# Substitutions in a minibinder against Igni_0958

An arginine on a strand of the target, UPF0201 protein Igni_0958 from Ignicoccus, lies near acidic, basic and aromatic binder side chains alike. The wider site combines charged strand residues with a hydrophobic patch beside a helix.

Target sequence: MRVRVEAEVRPTEDPNKVLKALRNLFNMEFKLVERGRGWASWVGESEDLTSLLPLKRAIQAKAVDETFYKYLKRLSKGTQNLLIFKLNKQAAYAGTPSLAEEDVESPLGAITVEVEAEDVKKVIAWLTGKEGEVSGRDEDSSVRQNG

Starting minibinder, 94 residues: MSYEEIRRRLAELGRVRDPDEKMARIYRLFLALEERSEDQEVRNLAYEGKSKSREYFFKHLKMSPEEKARELEELSERARRVLELAIERARERQ

That arginine is target Arg35, and the binder meets the site with its second and third helices. Every structure and effect here comes from computer prediction, and none is measured. Each candidate makes two substitutions in the template, the best binder so far, so the pair shares responsibility for the outcome.

## Arg43Val + Arg54Leu

Problem: Relative to the template, would Arg43Val + Arg54Leu be expected to raise or lower binding?

Solution: Lower it, most likely. In the binder's third helix, Val43 removes a positive charge near target Arg35. Leu54 still touches target Ile84 but gives up arginine's salt bridge to Glu6 and contact with Thr112, which may outweigh any relief from repulsion.

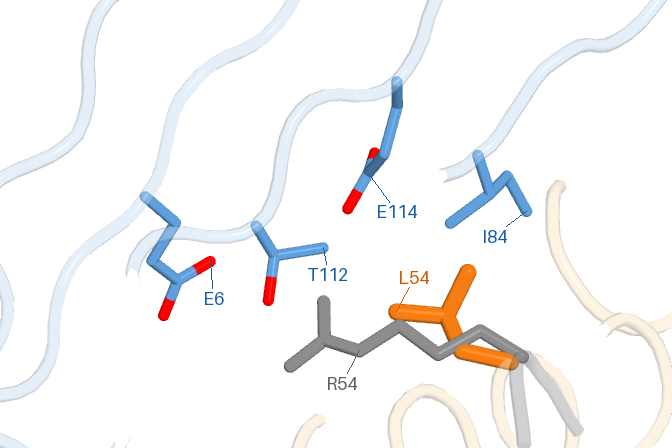
Arg54Leu, with the old side chain gray, the new one orange, and target Glu6, Ile84, Thr112 and Glu114 blue. Dashes in these pictures mark polar contacts in a single prediction; a bond that most other predictions lack is treated as absent in the text.

## Glu34Trp + Phe57Asn

Problem: Could Glu34Trp + Phe57Asn cost the binder some of its grip?

Solution: Yes, the predicted grip loosens greatly. The template's Glu34, in the second helix, pairs with target Arg35, while its Phe57 grazes the target's hydrophobic patch around Leu82 and Ile84. The candidate cannot be placed reliably, so its new contacts are unknown.

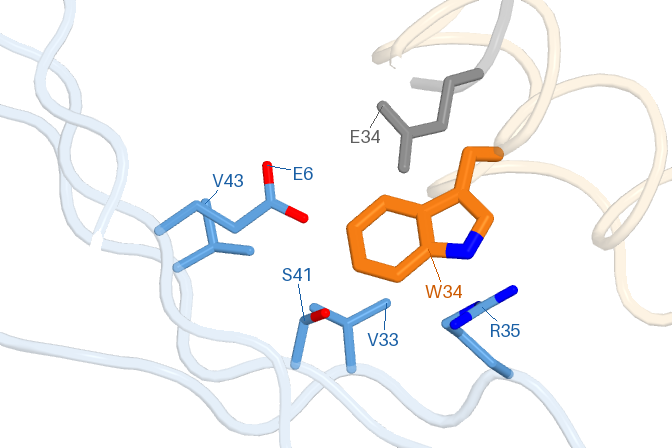
Glu34Trp beside target Glu6, Val33 and Arg35.

## Glu55Tyr + Phe57Trp

Problem: If Glu55Tyr + Phe57Trp were the only difference from the template, would binding remain the same?

Solution: No, it is predicted to decrease. Binder Trp57 rests more fully than phenylalanine against target Leu75, Thr79, Leu82 and Ile84, and hydrogen-bonds to the Ile84 backbone. Binder Tyr55, however, trades a salt bridge with target Lys86 for contact with Glu102. Extra contact need not mean a better design.

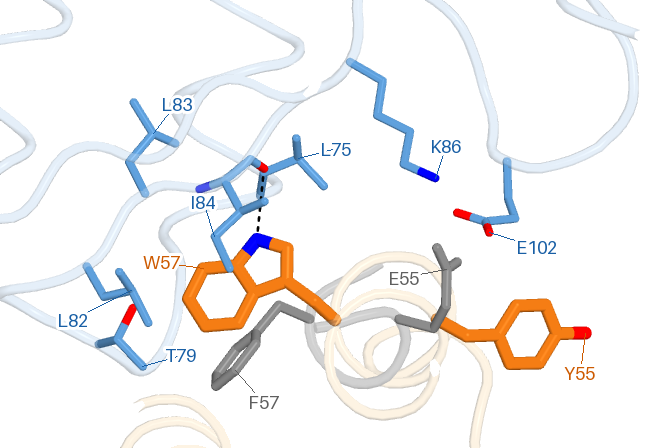
Phe57Trp and Glu55Tyr with target Leu75, Ile84, Lys86 and Glu102.

## Arg28Lys + Phe57His

Problem: Is the Arg28Lys + Phe57His candidate worse at binding than the template?

Solution: Yes, it is predicted to be worse. Binder Lys28 touches target Glu116 without forming arginine's salt bridge. Binder His57 contacts target Leu75 and hydrogen-bonds to the Ile84 backbone, but brings a polar ring to a hydrophobic patch. Either change could be responsible.

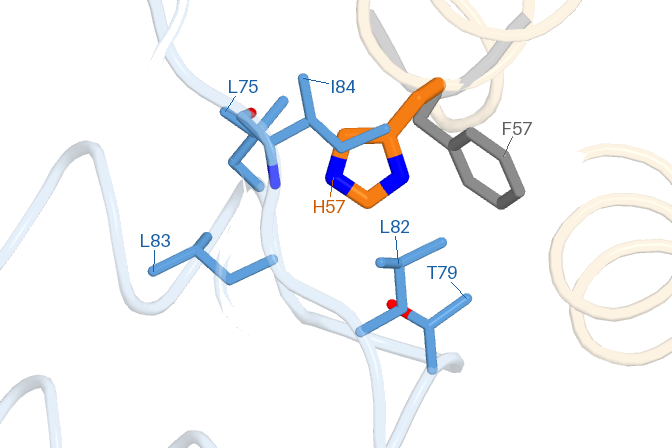
Phe57His among target Leu75, Thr79, Leu82 and Ile84.

## Glu21Asn + Leu31Tyr

Problem: For Glu21Asn + Leu31Tyr, in which direction, if any, does binding move?

Solution: Downward: computed binding deteriorates. Binder position 21 only skims the target before and after, and Tyr31 lies against target Arg4 as leucine does. The cost may be indirect, since binder Glu35 loses its salt bridge to target Arg4, and binder Asn44 its hydrogen bond to the target's Arg35 backbone.

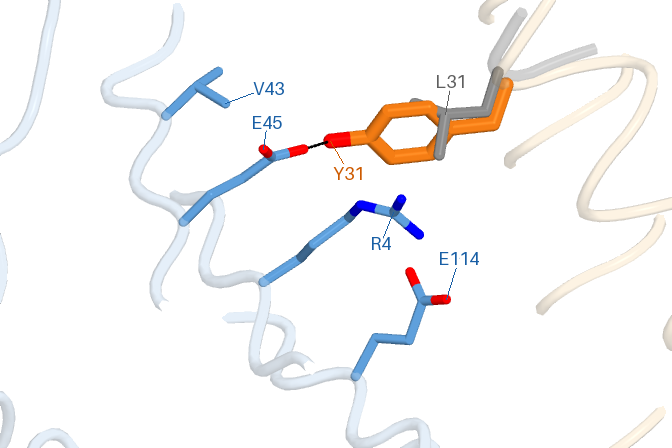
Leu31Tyr near target Arg4, Val43, Glu45 and Glu114.

## Arg43Glu + Tyr47Glu

Problem: Is Arg43Glu + Tyr47Glu likely to hurt the interaction?

Solution: Yes, it is predicted to hurt badly, leaving no trustworthy bound arrangement. Binder Glu43 might seem a good partner for target Arg35. But the template's Tyr47 lies against that arginine and hydrogen-bonds to target Glu8, and a glutamate in its place lacks the ring and could repel Glu8.

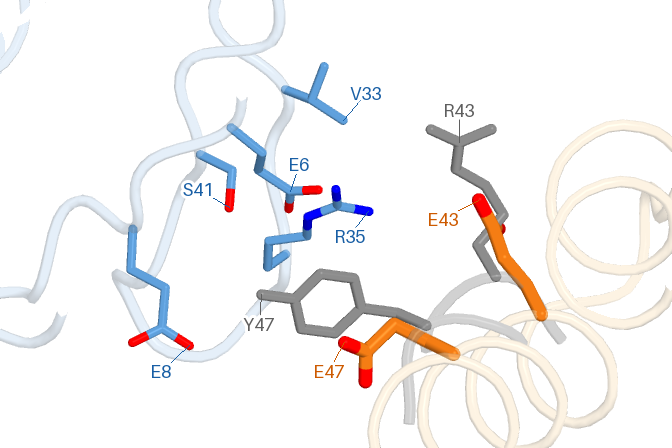
Tyr47Glu and Arg43Glu with target Glu6, Glu8 and Arg35.

## Arg28Asn + Phe58Tyr

Problem: Would Arg28Asn + Phe58Tyr be expected to raise or lower binding?

Solution: Lower it sharply, according to the prediction, which finds no dependable placement. Binder Asn28 cannot reproduce arginine's salt bridge to target Glu116. Binder Tyr58 adds a hydroxyl where phenylalanine nestles against target Leu75, Ile84, Phe85 and Lys86, possibly burying a polar group without a partner.

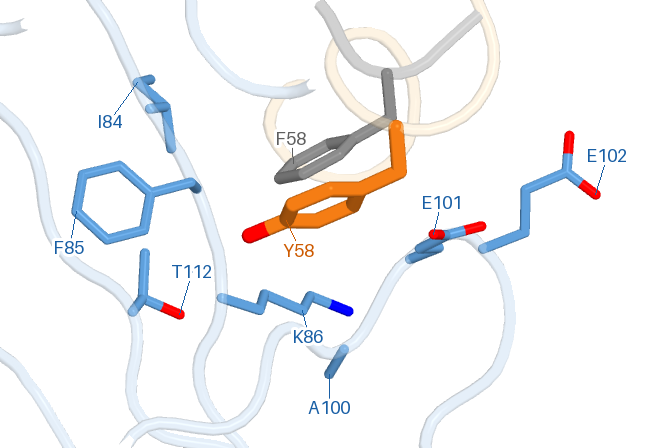
Phe58Tyr beside target Ile84, Phe85, Lys86 and Glu102.

## Glu34Ala + Glu35His

Problem: Could Glu34Ala + Glu35His weaken the binder's hold?

Solution: Yes, the modelled hold weakens severely. The template's Glu34 and Glu35 form salt bridges with target Arg35 and Arg4, respectively. Removing both acids at once may be too much, though the candidate's position is too uncertain to tell.

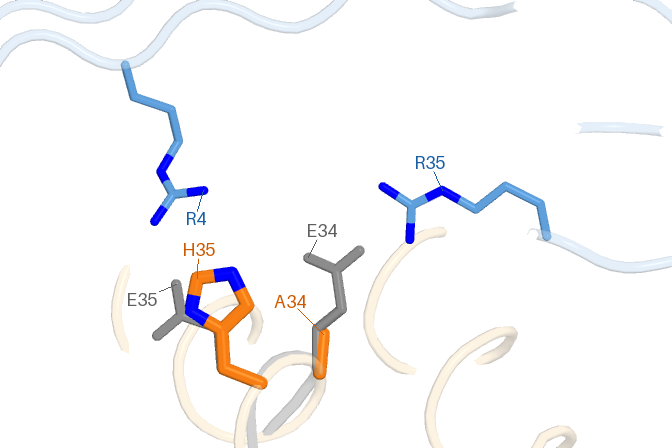
Glu35His and Glu34Ala, laid onto the template's pose, with target Arg4 and Arg35.

## Arg43Phe + Asn44Gln

Problem: With Arg43Phe + Asn44Gln as the only change, would binding stay the same?

Solution: No, it is expected to decrease. Binder Phe43 replaces a like charge near target Arg35 with a ring that rests against it. Binder Gln44, though, loses asparagine's hydrogen bond to that residue's backbone, perhaps because the longer amide fits less well.

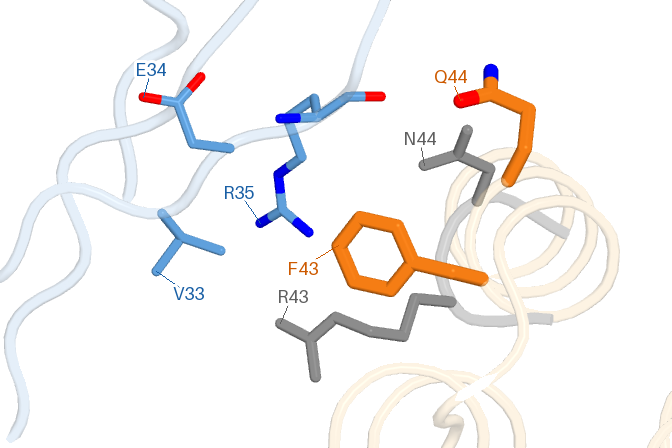
Arg43Phe and Asn44Gln alongside target Val33, Glu34 and Arg35.

## Tyr27Trp + Phe58Leu

Problem: Is the Tyr27Trp + Phe58Leu candidate a worse binder than the template?

Solution: No, it is predicted to be better, and it becomes the template. In the binder's second helix, Trp27 keeps tyrosine's contacts with target Ile84 and Glu114 and extends to Leu82 and Glu116. Binder Leu58 retains target Phe85 and Lys86 while releasing Leu75 and Ile84.

Binder His60 also gains a hydrogen bond to the target's Leu75 backbone, while binder Asn44 loses its backbone bond. The broader ring may cover the strands better, or the smaller leucine may let the third helix settle differently.

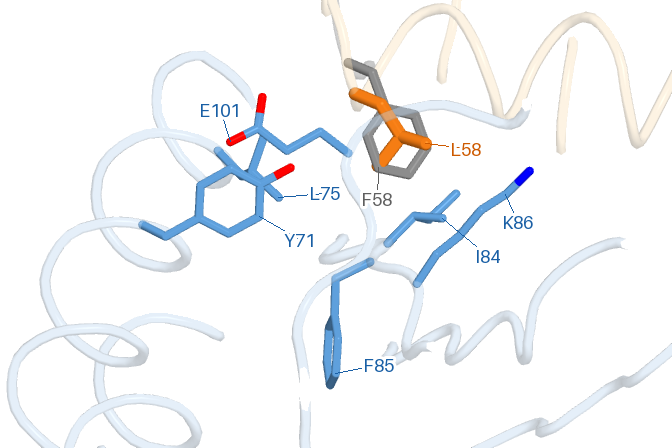
Phe58Leu among target Tyr71, Leu75, Ile84, Phe85 and Lys86.

## Tyr47Asp + Leu58Val

Problem: Which way, if at all, does Tyr47Asp + Leu58Val shift binding?

Solution: Steeply downward in the prediction, with no reliable complex. Binder Asp47 puts an acid where tyrosine hydrogen-bonds to target Glu8, inviting repulsion. Binder Val58 is shorter than leucine and less suited to a helix, so it may fall short of target Phe85 and Lys86.

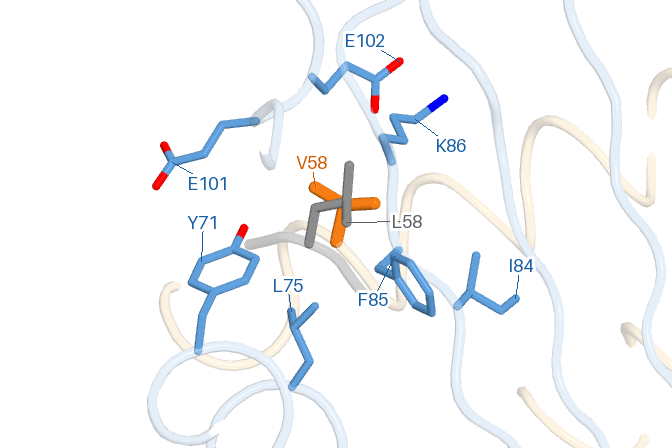
Leu58Val with target Leu75, Ile84, Phe85 and Lys86.

## Tyr47Arg + Ala90Lys

Problem: Could you say whether Tyr47Arg + Ala90Lys is likely to harm the interaction?

Solution: Yes, the predicted harm is large, and the binder's placement becomes uncertain. The template's Ala90, in the fourth helix, has no lasting target contact, so suspicion falls on position 47. Arginine there could pair with target Glu8, but it sacrifices the ring and may repel target Arg35.

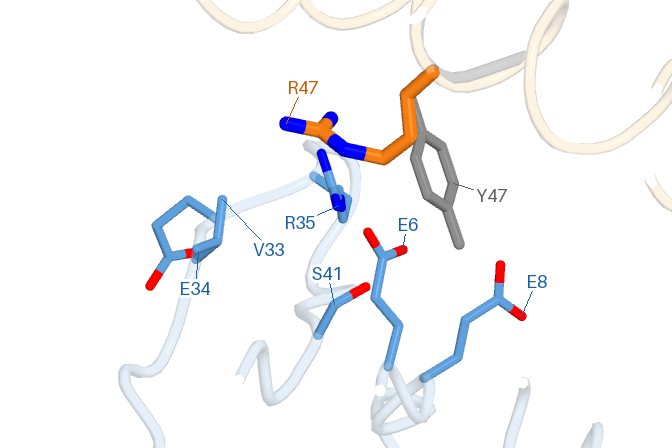
Tyr47Arg, laid onto the template's pose, near target Glu6, Glu8 and Arg35.

## Lys50Tyr + Phe57Trp

Problem: Relative to the template, should Lys50Tyr + Phe57Trp raise or lower binding?

Solution: Lower it greatly, the prediction says. Binder Tyr50 exchanges lysine's salt bridge with target Glu6 for hydrogen bonds to Arg4 and Glu114. Binder Trp57 keeps target Ile84 but loses Leu82, and binder Arg54 stops resting on target Ile84 and Glu114. The new bonds apparently fail to repay these losses.

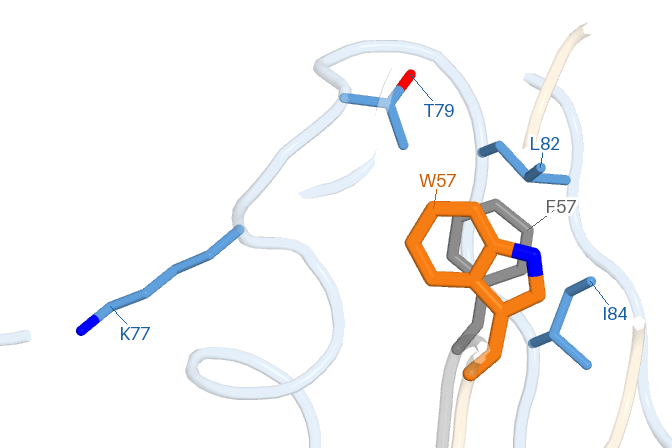
Phe57Trp beside target Lys77, Thr79, Leu82 and Ile84.

## Leu31Phe + Glu35Ser

Problem: Could Leu31Phe + Glu35Ser cost the binder some grip?

Solution: Yes, the computed grip loosens greatly. Binder Phe31 keeps leucine's contact with target Arg4, whereas Ser35 gives up the salt bridge to it. Binder Tyr47 and Leu58 gain contacts with target Glu6 and Glu102, respectively. As with Leu31Tyr, an aromatic ring at position 31 accompanies a lost Arg4 bridge, so the two possible causes remain entangled.

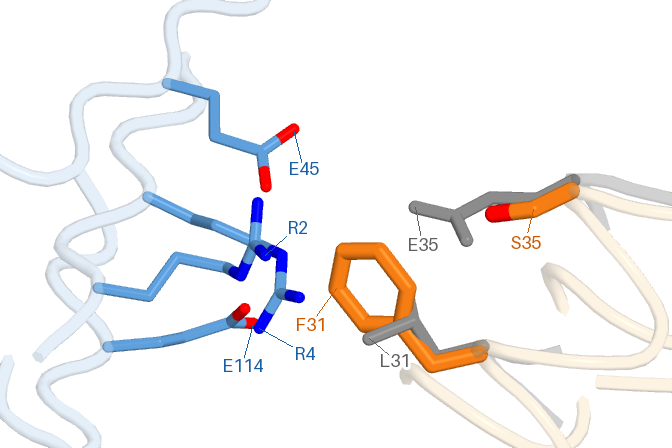
Leu31Phe and Glu35Ser with target Arg2, Arg4, Glu45 and Glu114.

## Trp27Val + Lys59Gln

Problem: If Trp27Val + Lys59Gln were the only difference, would binding remain the same?

Solution: Yes, predicted binding is about the same, and the template stays. Binder Val27 keeps target Leu82 and Ile84 but no longer reaches Glu114 or Glu116. Binder Gln59 hydrogen-bonds to target Glu102, where lysine makes no stable contact. These and other shifts across the interface may cancel out.

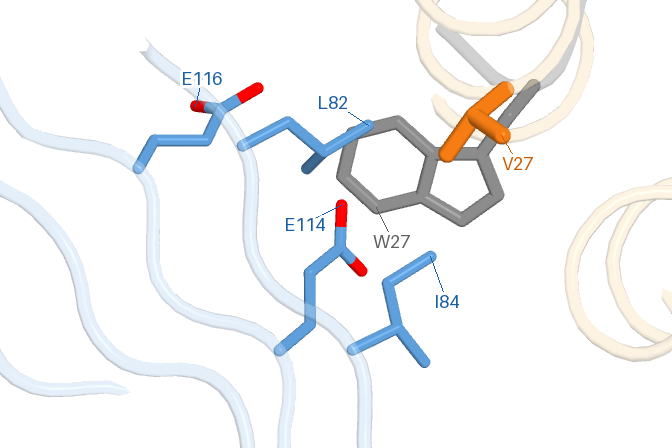
Trp27Val facing target Leu82, Ile84, Glu114 and Glu116.

## Glu34Val + Glu55Gln

Problem: Is the Glu34Val + Glu55Gln candidate worse at binding than the template?

Solution: No, it is predicted to be roughly equivalent, and is not carried forward. Neither new side chain holds a contact, so the salt bridges to target Arg35 and Lys86 disappear. Relief of the repulsion between binder Glu34 and target Glu6 may compensate, as may a new bridge from binder Lys50 to target Glu114.

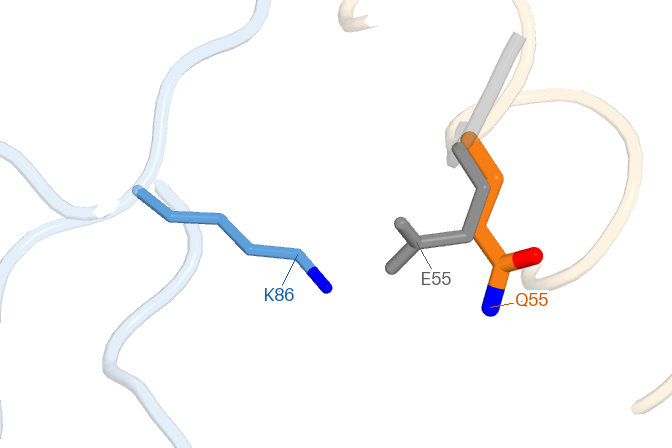
Glu55Gln beside target Lys86.

## Arg28His + Glu34Leu

Problem: For Arg28His + Glu34Leu, what is the direction of any change in binding?

Solution: Downward: modelled binding deteriorates severely. Binder His28 only brushes target Glu116, Leu34 loses the bridge to target Arg35, and binder Lys50 switches from target Glu6 to Glu114. Since the previous candidate tolerates a hydrophobic residue at position 34, losing binder Arg28's salt bridge is the likelier cause.

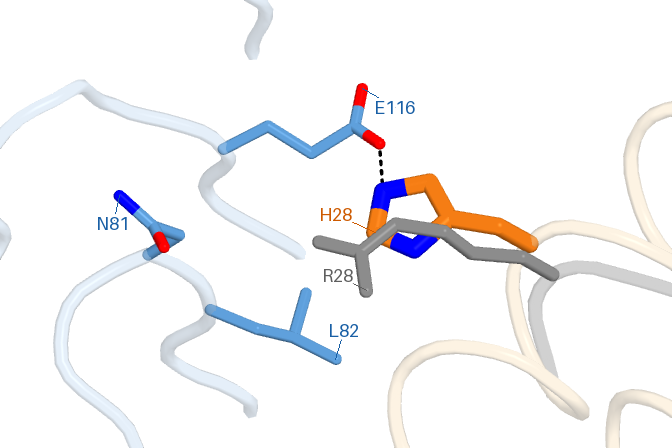
Arg28His near target Asn81, Leu82 and Glu116.

## Glu35Gln + Leu61Asp

Problem: Is Glu35Gln + Leu61Asp likely to hurt the interaction?

Solution: No, it is predicted to help, and the candidate becomes the template. In the binder's third helix, Asp61 preserves leucine's contact with target Arg74 and adds a salt bridge to it. Binder Gln35 surrenders the bridge to target Arg4 but also removes a negative charge near target Glu45. Elsewhere, binder Leu58 gains contact with target Glu102, and binder Lys62 approaches the like-charged target Arg74. The new charge pair plausibly helps, while the trade at position 35 may cost little.

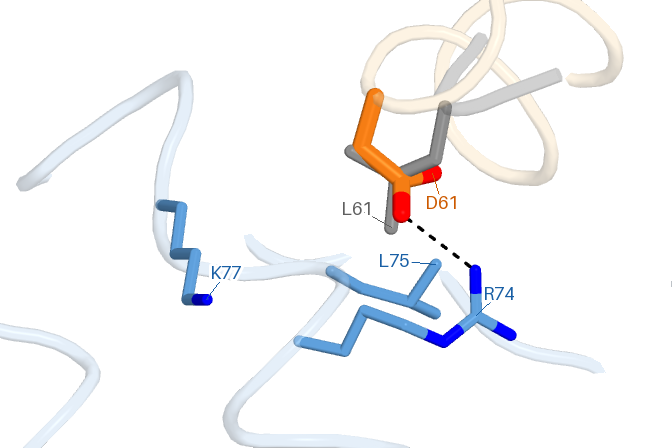
Leu61Asp with target Arg74, Leu75 and Lys77.

## Tyr27Trp + Glu35Gln + Phe58Leu + Leu61Asp

The best design overall carries these four substitutions and is predicted to bind far better than the start, with a confidently modelled interface.

Final sequence: MSYEEIRRRLAELGRVRDPDEKMARIWRLFLALEQRSEDQEVRNLAYEGKSKSREYFLKHDKMSPEEKARELEELSERARRVLELAIERARERQ

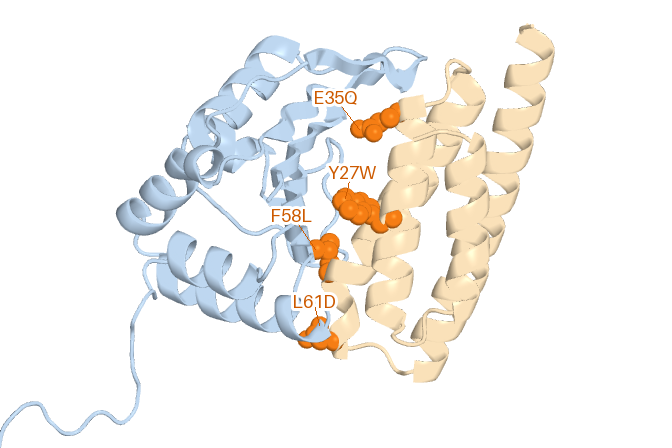
The final complex, with the target pale blue, the binder pale orange and the side chains that differ from the start as orange spheres.

What does this target want from a binder? Because substitutions come in pairs, each preference is an inference. Along the target's strands, the predictions favor binder Tyr47 against target Glu8 and Arg35, and long basic side chains facing the acids: binder Arg28 for target Glu116, Lys50 for target Glu6, and Arg54 for target Glu6 and Glu114.

Over the patch formed by target Leu82, Ile84 and Phe85, they favor hydrophobic binder residues: Trp27, Phe57 and Leu58, although Val27 serves about as well alongside Gln59. An acid at binder position 61 suits target Arg74, and binder Leu31 with a neutral Gln35 suits the surroundings of target Arg4. The salt bridges from binder Glu34 and Glu55 appear dispensable in at least one combination.

On the binder, the predictions disfavor either charge at position 47, replacing Arg28, Lys50 or Arg54, aromatic rings at 31, polar or larger residues at 57, and tyrosine or valine at 58. Every candidate that replaces binder Arg43 also fares worse, so removing an apparent repulsion does not by itself promise a better design.